Mutating an antibody Fv against a Trm112 family protein

The target was a small bacterial protein of the Trm112 family. Its site combined a helix near the N-terminus, bearing both hydrophobic and charged side chains, with adjoining loop residues and a largely hydrophobic loop from later in the chain.

Target sequence: MIDKELLEILACPETKEPVHLAEQSLVDELNARIERGEVLNRGGEKVEKTMDGGLVREDRAFLYRIEEDIPIMLIDEAVPLKDLGLQETDATSQ

Starting Fv: VH: QVQLVQSGAEVKKPGSSVKVSCKASGGSFKGGVLLISWVRQAPGQGLEWMGGIVVLYDIVNYAQKFQGRVTITADESTSTAYMELSSLRSEDTAVYYCARGGLNIYPDVWGQGTTVTVSS VL: DIQMTQSPSSVSTSVGDRVTITCRASQDIEDRLAWYQQKPGKAPKLLIYDADTLQSGVPSRFSGSGSGTDFTLTISTLQPEDFATYYCQQPSIKPPTFGGGTKVDIK

The two are predicted to dock like this:
Amino acid sequence: MIDKELLEILACPETKEPVHLAEQSLVDELNARIERGEVLNRGGEKVEKTMDGGLVREDRAFLYRIEEDIPIMLIDEAVPLKDLGLQETDATSQ
Amino acid sequence: QVQLVQSGAEVKKPGSSVKVSCKASGGSFKGGVLLISWVRQAPGQGLEWMGGIVVLYDIVNYAQKFQGRVTITADESTSTAYMELSSLRSEDTAVYYCARGGLNIYPDVWGQGTTVTVSS
Amino acid sequence: DIQMTQSPSSVSTSVGDRVTITCRASQDIEDRLAWYQQKPGKAPKLLIYDADTLQSGVPSRFSGSGSGTDFTLTISTLQPEDFATYYCQQPSIKPPTFGGGTKVDIK
């Protein structure tokens, strides 16, 4: 479980906007695509390991991966969601 | 495996300062949101939290008992956290631990401990 | 600050016994409680977090329960390696606090 005090201070490393936990359905879909080798990060590197969770801005432009309870807040490691068709707000409502 | 390796034992005189280091081995602080806590244990006593730092954001909190005597810092480039305790007294004799927590903030990786002995 | 009161402070017991340790918070902490095991000369080891979730690699004879202010660590069938001191902790960044510890000794 993510500590809510810590969650309140998390911010995008690029824009300083707040970030929020990605819904499990988004994480599951991204992990399936990662297993198929279909995901590149902003640095142009293939994401090879599935993730334990993710953090997204309100606009869902980028996802920051959580690995072993540690969010990795590096700009070039972020996953661009638009290119994968996963940025749509309606997807997060179920 | 991530390990936290602390600096060696220290013998200090009252009124002096000690600075203990805590270095991540097999991992890195870079880019990660993690909490490094400092916890001490006097001989035969329980665990006492001294302070902690949320490394990426440089947010530091100190126990009120140590406010004004303790300084906690971290260096992301070397993956090392530091705790400095000043104006040492005999009751500061203890084992000093660093510990790492992630998003759930529970310390799950602990350093081996650093024994600090304060004697005249 | 949130005070954490552990009881008992010590218990003498035998291999095979059921051991129960309690922890009381001075205010509601929901399920935000951890249990640690510490052996002499060693760093504490996380056993349970979020009141009842076992840390990876911890034997299933350890269990935690409770919410709000009253919490319990149970060792269902004590093993020789379980003689140690146990601490509860609430993990808040404003600030965390530990219980006073419970020493589990051989009878």
């Amino acid at each position: 479980m993510i500590d809510k005090e810590l969650l309140e201070i998390l911010a995008c490393p690029e824009t300083k906007e707040p970030v929020h936990l990605a819904e499990q359905s988004l994480v599951d879909e991204l992990n399936a695509r990662i297993e198929r080798g279909e995901v590149l990060n902003r640095g142009g590197e293939k994401v090879e390991k599935t993730m334990d969770g993710g953090l997204v801005r309100e606009d869902r432009a980028f996802l920051y991966r959580i690995e072993e309870d540690i969010p990795i807040m590096l700009i070039d490691e972020a996953v661009p969601l638009k290119d994968l068709g996963l940025q749509e707000t309606d997807a997060t409502s179920q | 495996q991530v390990q936290l390796v602390q600096s060696g034992a220290e013998v200090k005189k009252p009124g002096s300062s000690v600075k203990v280091s805590c270095k991540a081995s097999g991992g890195s602080f870079k880019g990660g949101v993690l909490l490094i806590s400092w916890v001490r244990q006097a001989p035969g006593q329980g665990l006492e939290w001294m302070g902690g730092i949320v490394v990426l954001y440089d947010i530091v909190n100190y126990a009120q008992k140590f406010q004004g005597r303790v300084t906690i810092t971290a260096d992301e480039s070397t993956s090392t956290a530091y705790m400095e305790l000043s104006s040492l007294r005999s009751e500061d004799t203890a084992v000093y631990y660093c510990a790492r927590g992630g998003l759930n903030i529970y310390p799950d990786v602990w350093g081996q401990g650093t024994t600090v002995t304060v004697s005249s | 600050d949130i005070q954490m009161t552990q009881s008992p402070s010590s218990v003498s017991t035998s291999v095979g016994d059921r051991v129960t340790i309690t922890c009381r918070a001075s205010q509601d902490i929901e399920d935000r409680l951890a249990w640690y095991q510490q052996k002499p000369g060693k760093a504490p080891k996380l056993l349970i977090y979020d009141a009842d979730t076992l840390q990876s690699g911890v034997p299933s004879r350890f269990s935690g329960s409770g919410s709000g202010t009253d919490f319990t660590l149970t060792i269902s069938t004590l093993q020789p390696e379980d003689f140690a001191t146990y601490y509860c902790q609430q993990p808040s960044i404003k600030p965390p606090t530990f219980g006073g510890g419970t020493k589990v000794d051989i009878k």

Each chain is numbered sequentially. Binder residues are marked VH or VL, and unmarked residues belong to the target. All structures and binding outcomes here were computed, and none came from an assay. Each step mutated the running best, initially the starting Fv, and was compared with it.

The first step combined VH L56E and VH G102P, and the complex was predicted to be far less stable. VH L56 in CDR-H2 had rested against target M73, while VH G102 in CDR-H3 had grazed L6, D69 and I70. The mutant could not be placed reliably on the target. A charge beside methionine or a proline constraining the loop could have been responsible.

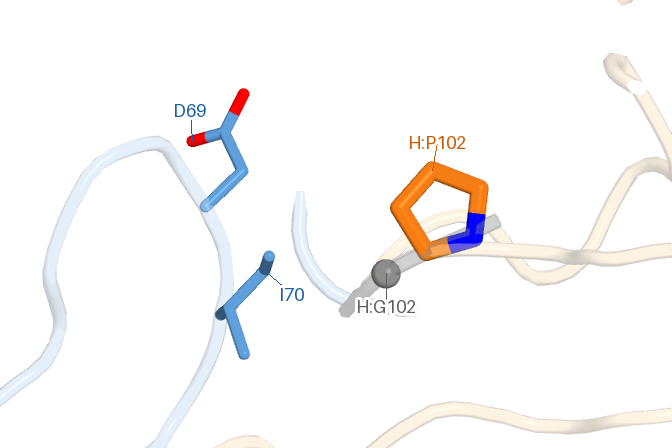
VH G102P near target D69 and I70, with the old residue in gray, the new one in orange and the target in blue. Each close-up shows one of several predicted models, with close polar atoms joined by dashes; the discussion ignores those that don't recur across predictions.

The Fv bearing VH G31F and VH Y57I was predicted to bind far worse than the running best. VH G31 in CDR-H1 had formed a backbone hydrogen bond with target M73, and VH Y57 had covered I9 and L10 while bonding to the backbone of A11. No dependable pose emerged. Isoleucine lacks tyrosine's ring and hydroxyl, and phenylalanine restricts a backbone more than glycine does, so either mutation might have done the harm.

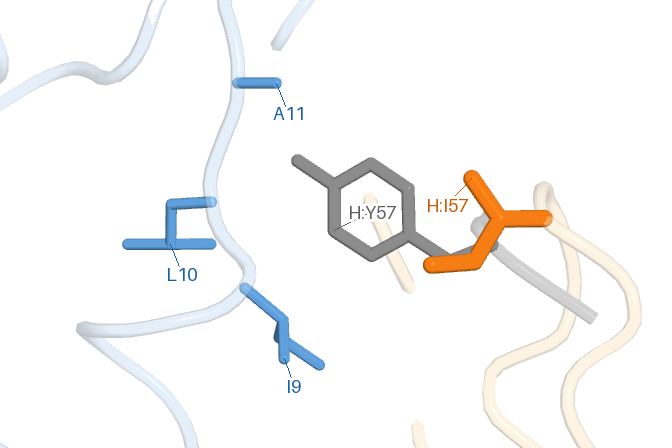
VH Y57I, superimposed on the earlier pose, with target I9, L10 and A11.

After VH V33D, modelled binding was worse than that of the running best. This CDR-H1 valine had lain against target L10 and P71 and hydrogen-bonded to P71 through the backbone. Aspartate kept those neighbours but lost the bond, and VH L103 lost its hydrogen bonds to D69. A carboxylate was probably costly in such nonpolar surroundings.

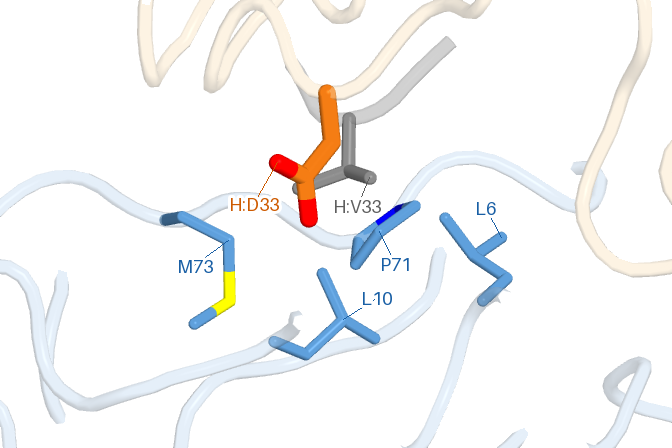
VH V33D among target L6, L10, P71 and M73.

Predicted affinity following VH L56A turned out about the same. Alanine gave up the leucine's contact with target M73, which VH V33 now touched, suggesting that the leucine was dispensable. The mutation was not kept.

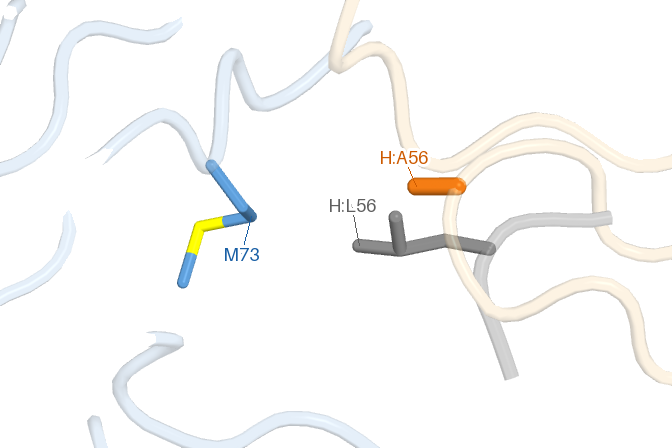
VH L56A beside target M73.

The next step modelled VH R100D, which appeared to impair binding. The CDR-H3 arginine had only brushed target I70, and aspartate made no lasting contact. Yet the pose shifted, and VH V33 lost its hold on L10 and P71, while VH Y57 gained contacts with A11 and K16. The arginine may have helped indirectly, by positioning the binding loops.

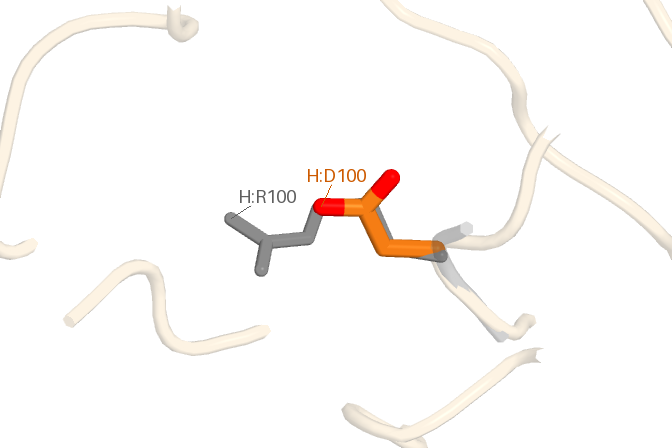
VH R100D, with the earlier binder superimposed on the new pose.

The prediction for VH R100P was that it probably made a far worse binder. This time no reliable pose was found. The arginine's marginal contact with target I70 could hardly explain the loss, again suggesting a structural role at the base of CDR-H3.

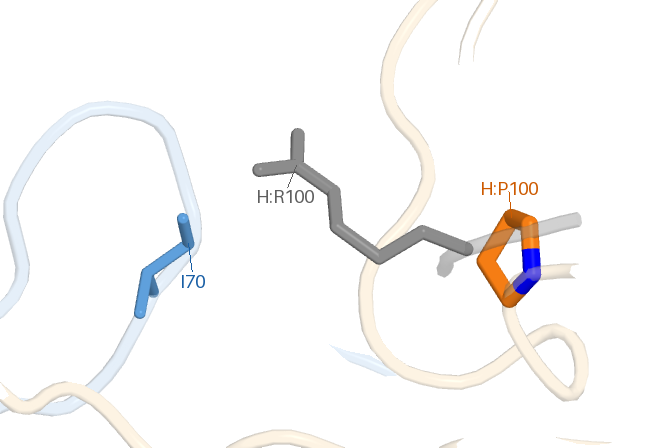
VH R100P near target I70.

Once the Fv acquired VH L103S, the complex was predicted to be more stable. The leucine had touched target I2, I66, D69 and P71, with backbone hydrogen bonds to D3 and D69. Serine gave up I66, kept the rest, and added hydrogen bonds to the side chain and backbone of D69. A small hydroxyl donor apparently suited the aspartate better than hydrophobic bulk did, even though VH D108 now lay near that like charge. This design became the running best.

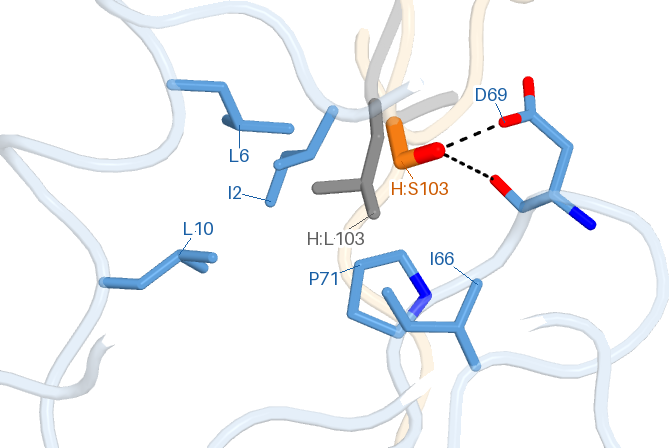
VH L103S among target I2, I66, D69 and P71.

The Fv bearing VH I105Y was expected to bind less well than the new running best. Tyrosine met target D3 and L6, as the CDR-H3 isoleucine had, and VH N104 even gained a hydrogen bond to D69. These contacts did not explain the decline, although the ring may have fitted the helix less well.

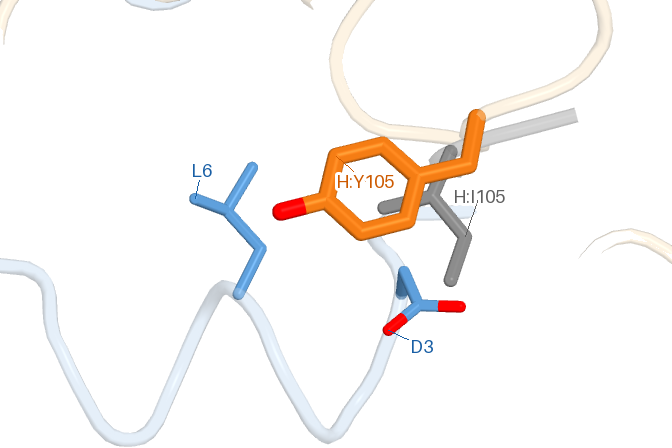
VH I105Y beside target D3 and L6.

Computed binding after VH V33F was far worse than that of the running best. Phenylalanine retained target L6, L10 and the backbone bond to P71, and exchanged M73 for I9. Meanwhile VH I59 lost I9, and VH S103 lost a hydrogen bond to D69. The ring probably crowded a space suited to valine, so hydrophobicity alone seemed insufficient here.

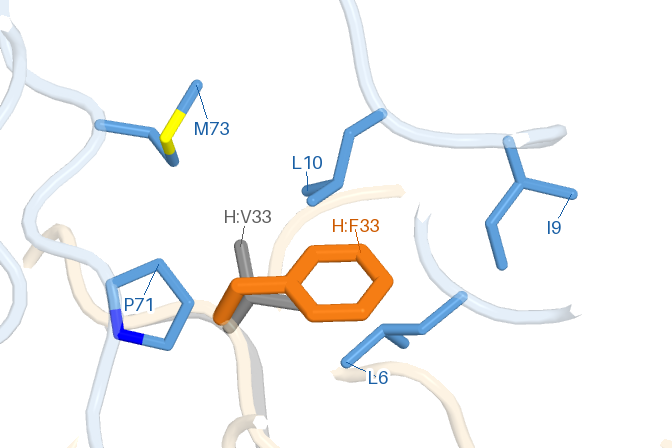
VH V33F among target L6, I9, L10, P71 and M73.

Predicted affinity following VH L56F and VH G102T together turned out higher. Phenylalanine preserved the contact with target M73, and threonine settled against D69 and I70, which glycine had scarcely reached. VH V54 lost its contact with I9 and VH S103 lost a bond to D69, but VH D108 no longer sat close to that aspartate. Better filling of the interface was a plausible cause, though neither mutation was tested alone. Both were carried forward.

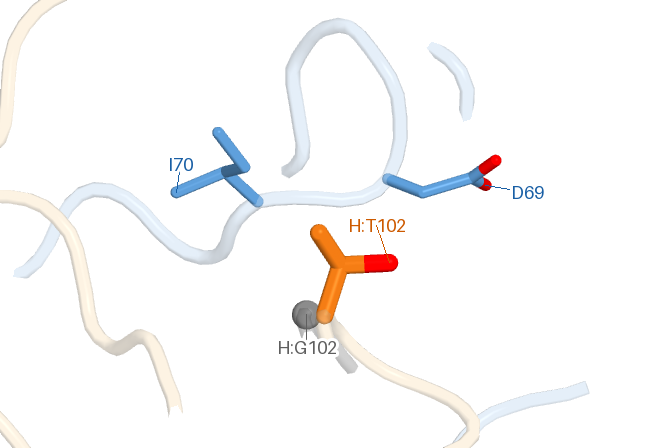
VH G102T beside target D69 and I70.

Modelling VL S92L suggested that it greatly impaired binding. The CDR-L3 serine had hydrogen-bonded to target E5, whereas leucine made only glancing contact with it. VH Y57 also lost I9, although VH V54 regained it. The likely cost was replacing a polar partner of the glutamate with a larger side chain unable to bond to it.

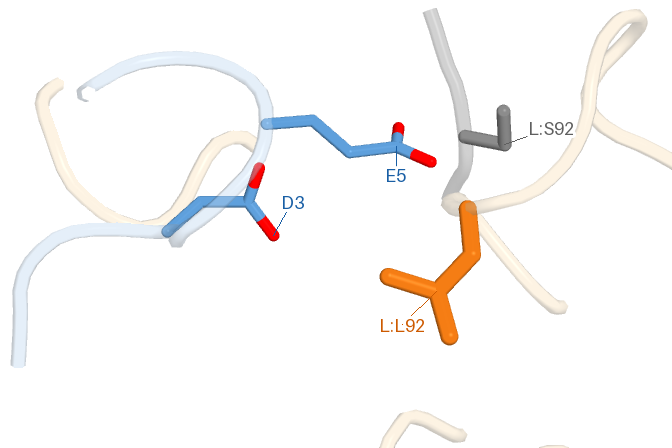
VL S92L near target D3 and E5.

The pair VH V33L and VH I105N was computed to give what was probably a far worse binder. Leucine held none of the valine's contacts with target L10, P71 and M73, and asparagine kept D3 but lost L6. The backbone bond from VH G31 to M73 also disappeared. A longer side chain may have dislodged CDR-H1, or a polar one may have loosened the hold on the helix, but the effects could not be separated.

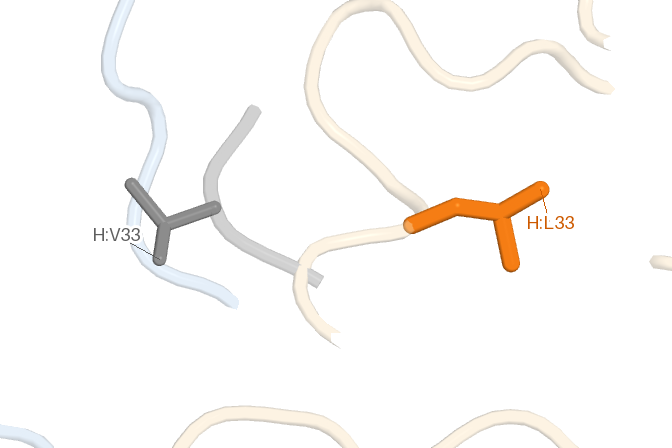
VH V33L, with the earlier binder superimposed on the new pose.

With VH G32R, the complex was predicted to become more stable. Glycine had only skimmed target I70, P71 and I72, whereas arginine lay against I70 and I72. No salt bridge appeared, so the gain probably came from the aliphatic part of its side chain covering the isoleucines. Elsewhere VH L35 reached L6 and VH F56 reached P13, while VH V33 let go of M73. The mutation joined the running best.

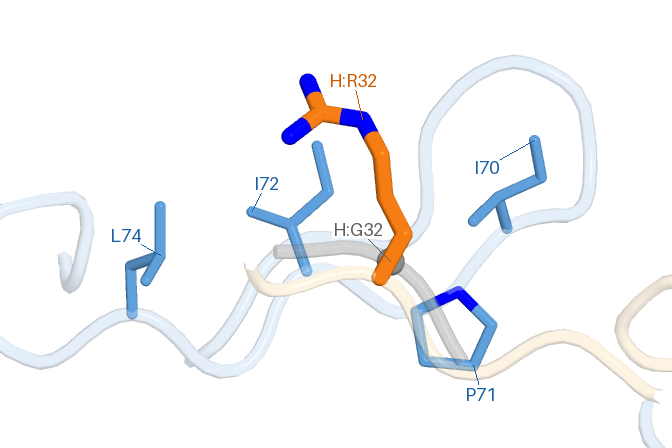
VH G32R beside target I70, P71, I72 and L74.

The Fv bearing VH I105L was predicted to bind about as well as the running best. Leucine met target D3 and L6 just as its isomer had. Changes nearby may have cancelled out: VL I93 gained L6 as VH L35 lost it, and VL R32 gained packing against D3 but lost its salt bridge to E5. Isoleucine was retained.

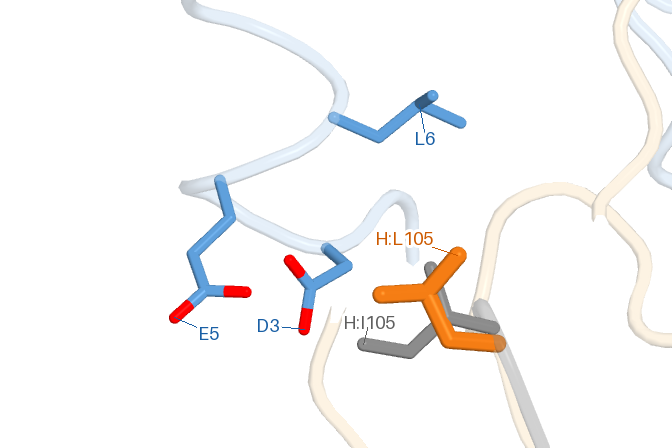
VH I105L near target D3, E5 and L6.

Modelled binding after VH D58G was on par with that of the running best. Neither residue at this CDR-H2 position made a persistent contact with the target, which was consistent with the neutral result. Aspartate stayed.

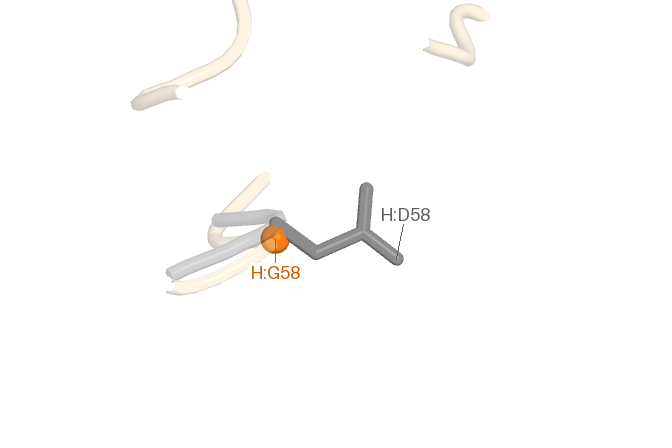
A close view of VH D58G.

Computed affinity following VH K30I turned out essentially unchanged. Lysine and isoleucine alike only grazed target L74, so this CDR-H1 position was probably too peripheral to profit from a hydrophobic side chain. The mutation was not adopted.

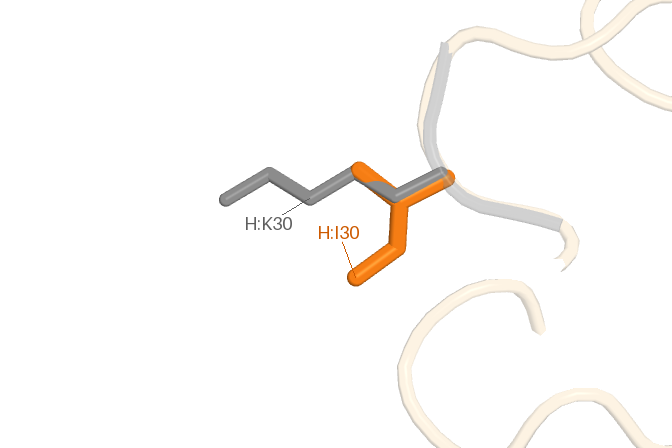
A close view of VH K30I.

The best design overall carried VH G32R, VH L56F, VH G102T and VH L103S. It was predicted to bind far better than the starting Fv, with a confidently modelled interface.

Final Fv: VH: QVQLVQSGAEVKKPGSSVKVSCKASGGSFKGRVLLISWVRQAPGQGLEWMGGIVVFYDIVNYAQKFQGRVTITADESTSTAYMELSSLRSEDTAVYYCARGTSNIYPDVWGQGTTVTVSS VL: DIQMTQSPSSVSTSVGDRVTITCRASQDIEDRLAWYQQKPGKAPKLLIYDADTLQSGVPSRFSGSGSGTDFTLTISTLQPEDFATYYCQQPSIKPPTFGGGTKVDIK

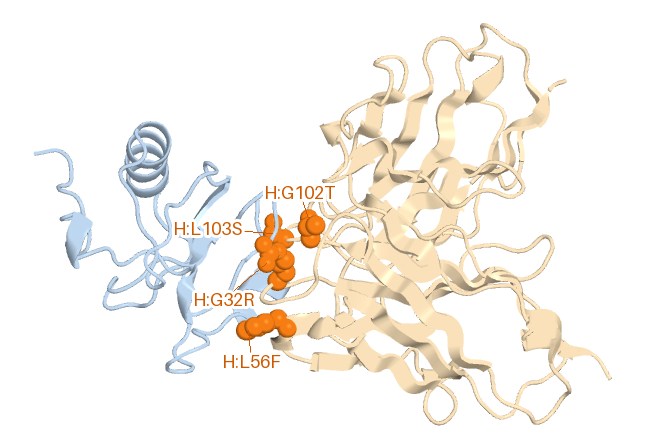
The final complex, with the target in pale blue, the Fv in pale orange and the mutated side chains as orange spheres.

Taken together, the predictions favored a binder that held the target loop from D69 to M73 through backbone hydrogen bonds from VH G31, VH V33 and VH S103. Around these they favored a small hydroxyl side chain at VH 103 for D69 and a long side chain at VH 32 across I70 and I72. Threonine at VH 102 and phenylalanine at VH 56 were favored as a pair. The hydrophobic face formed by L6, I9 and L10 was best met by a compact valine at VH 33 and by isoleucine or leucine at VH 105, with VH Y57 and VH I59 alongside. The helix's charged residues had polar partners: VL E30 for K4, VL R32 for D3 and E5, and VL S92 for E5.

The predictions disfavored a carboxylate or a large ring at VH 33, tyrosine at VH 105, leucine at VL 92, and aspartate or proline in place of VH R100, despite its slight contact with the target. VH L56E with VH G102P, VH G31F with VH Y57I, and VH V33L with VH I105N were strongly disfavored as pairs, while the mutations tried at VH 30 and VH 58 made little predicted difference.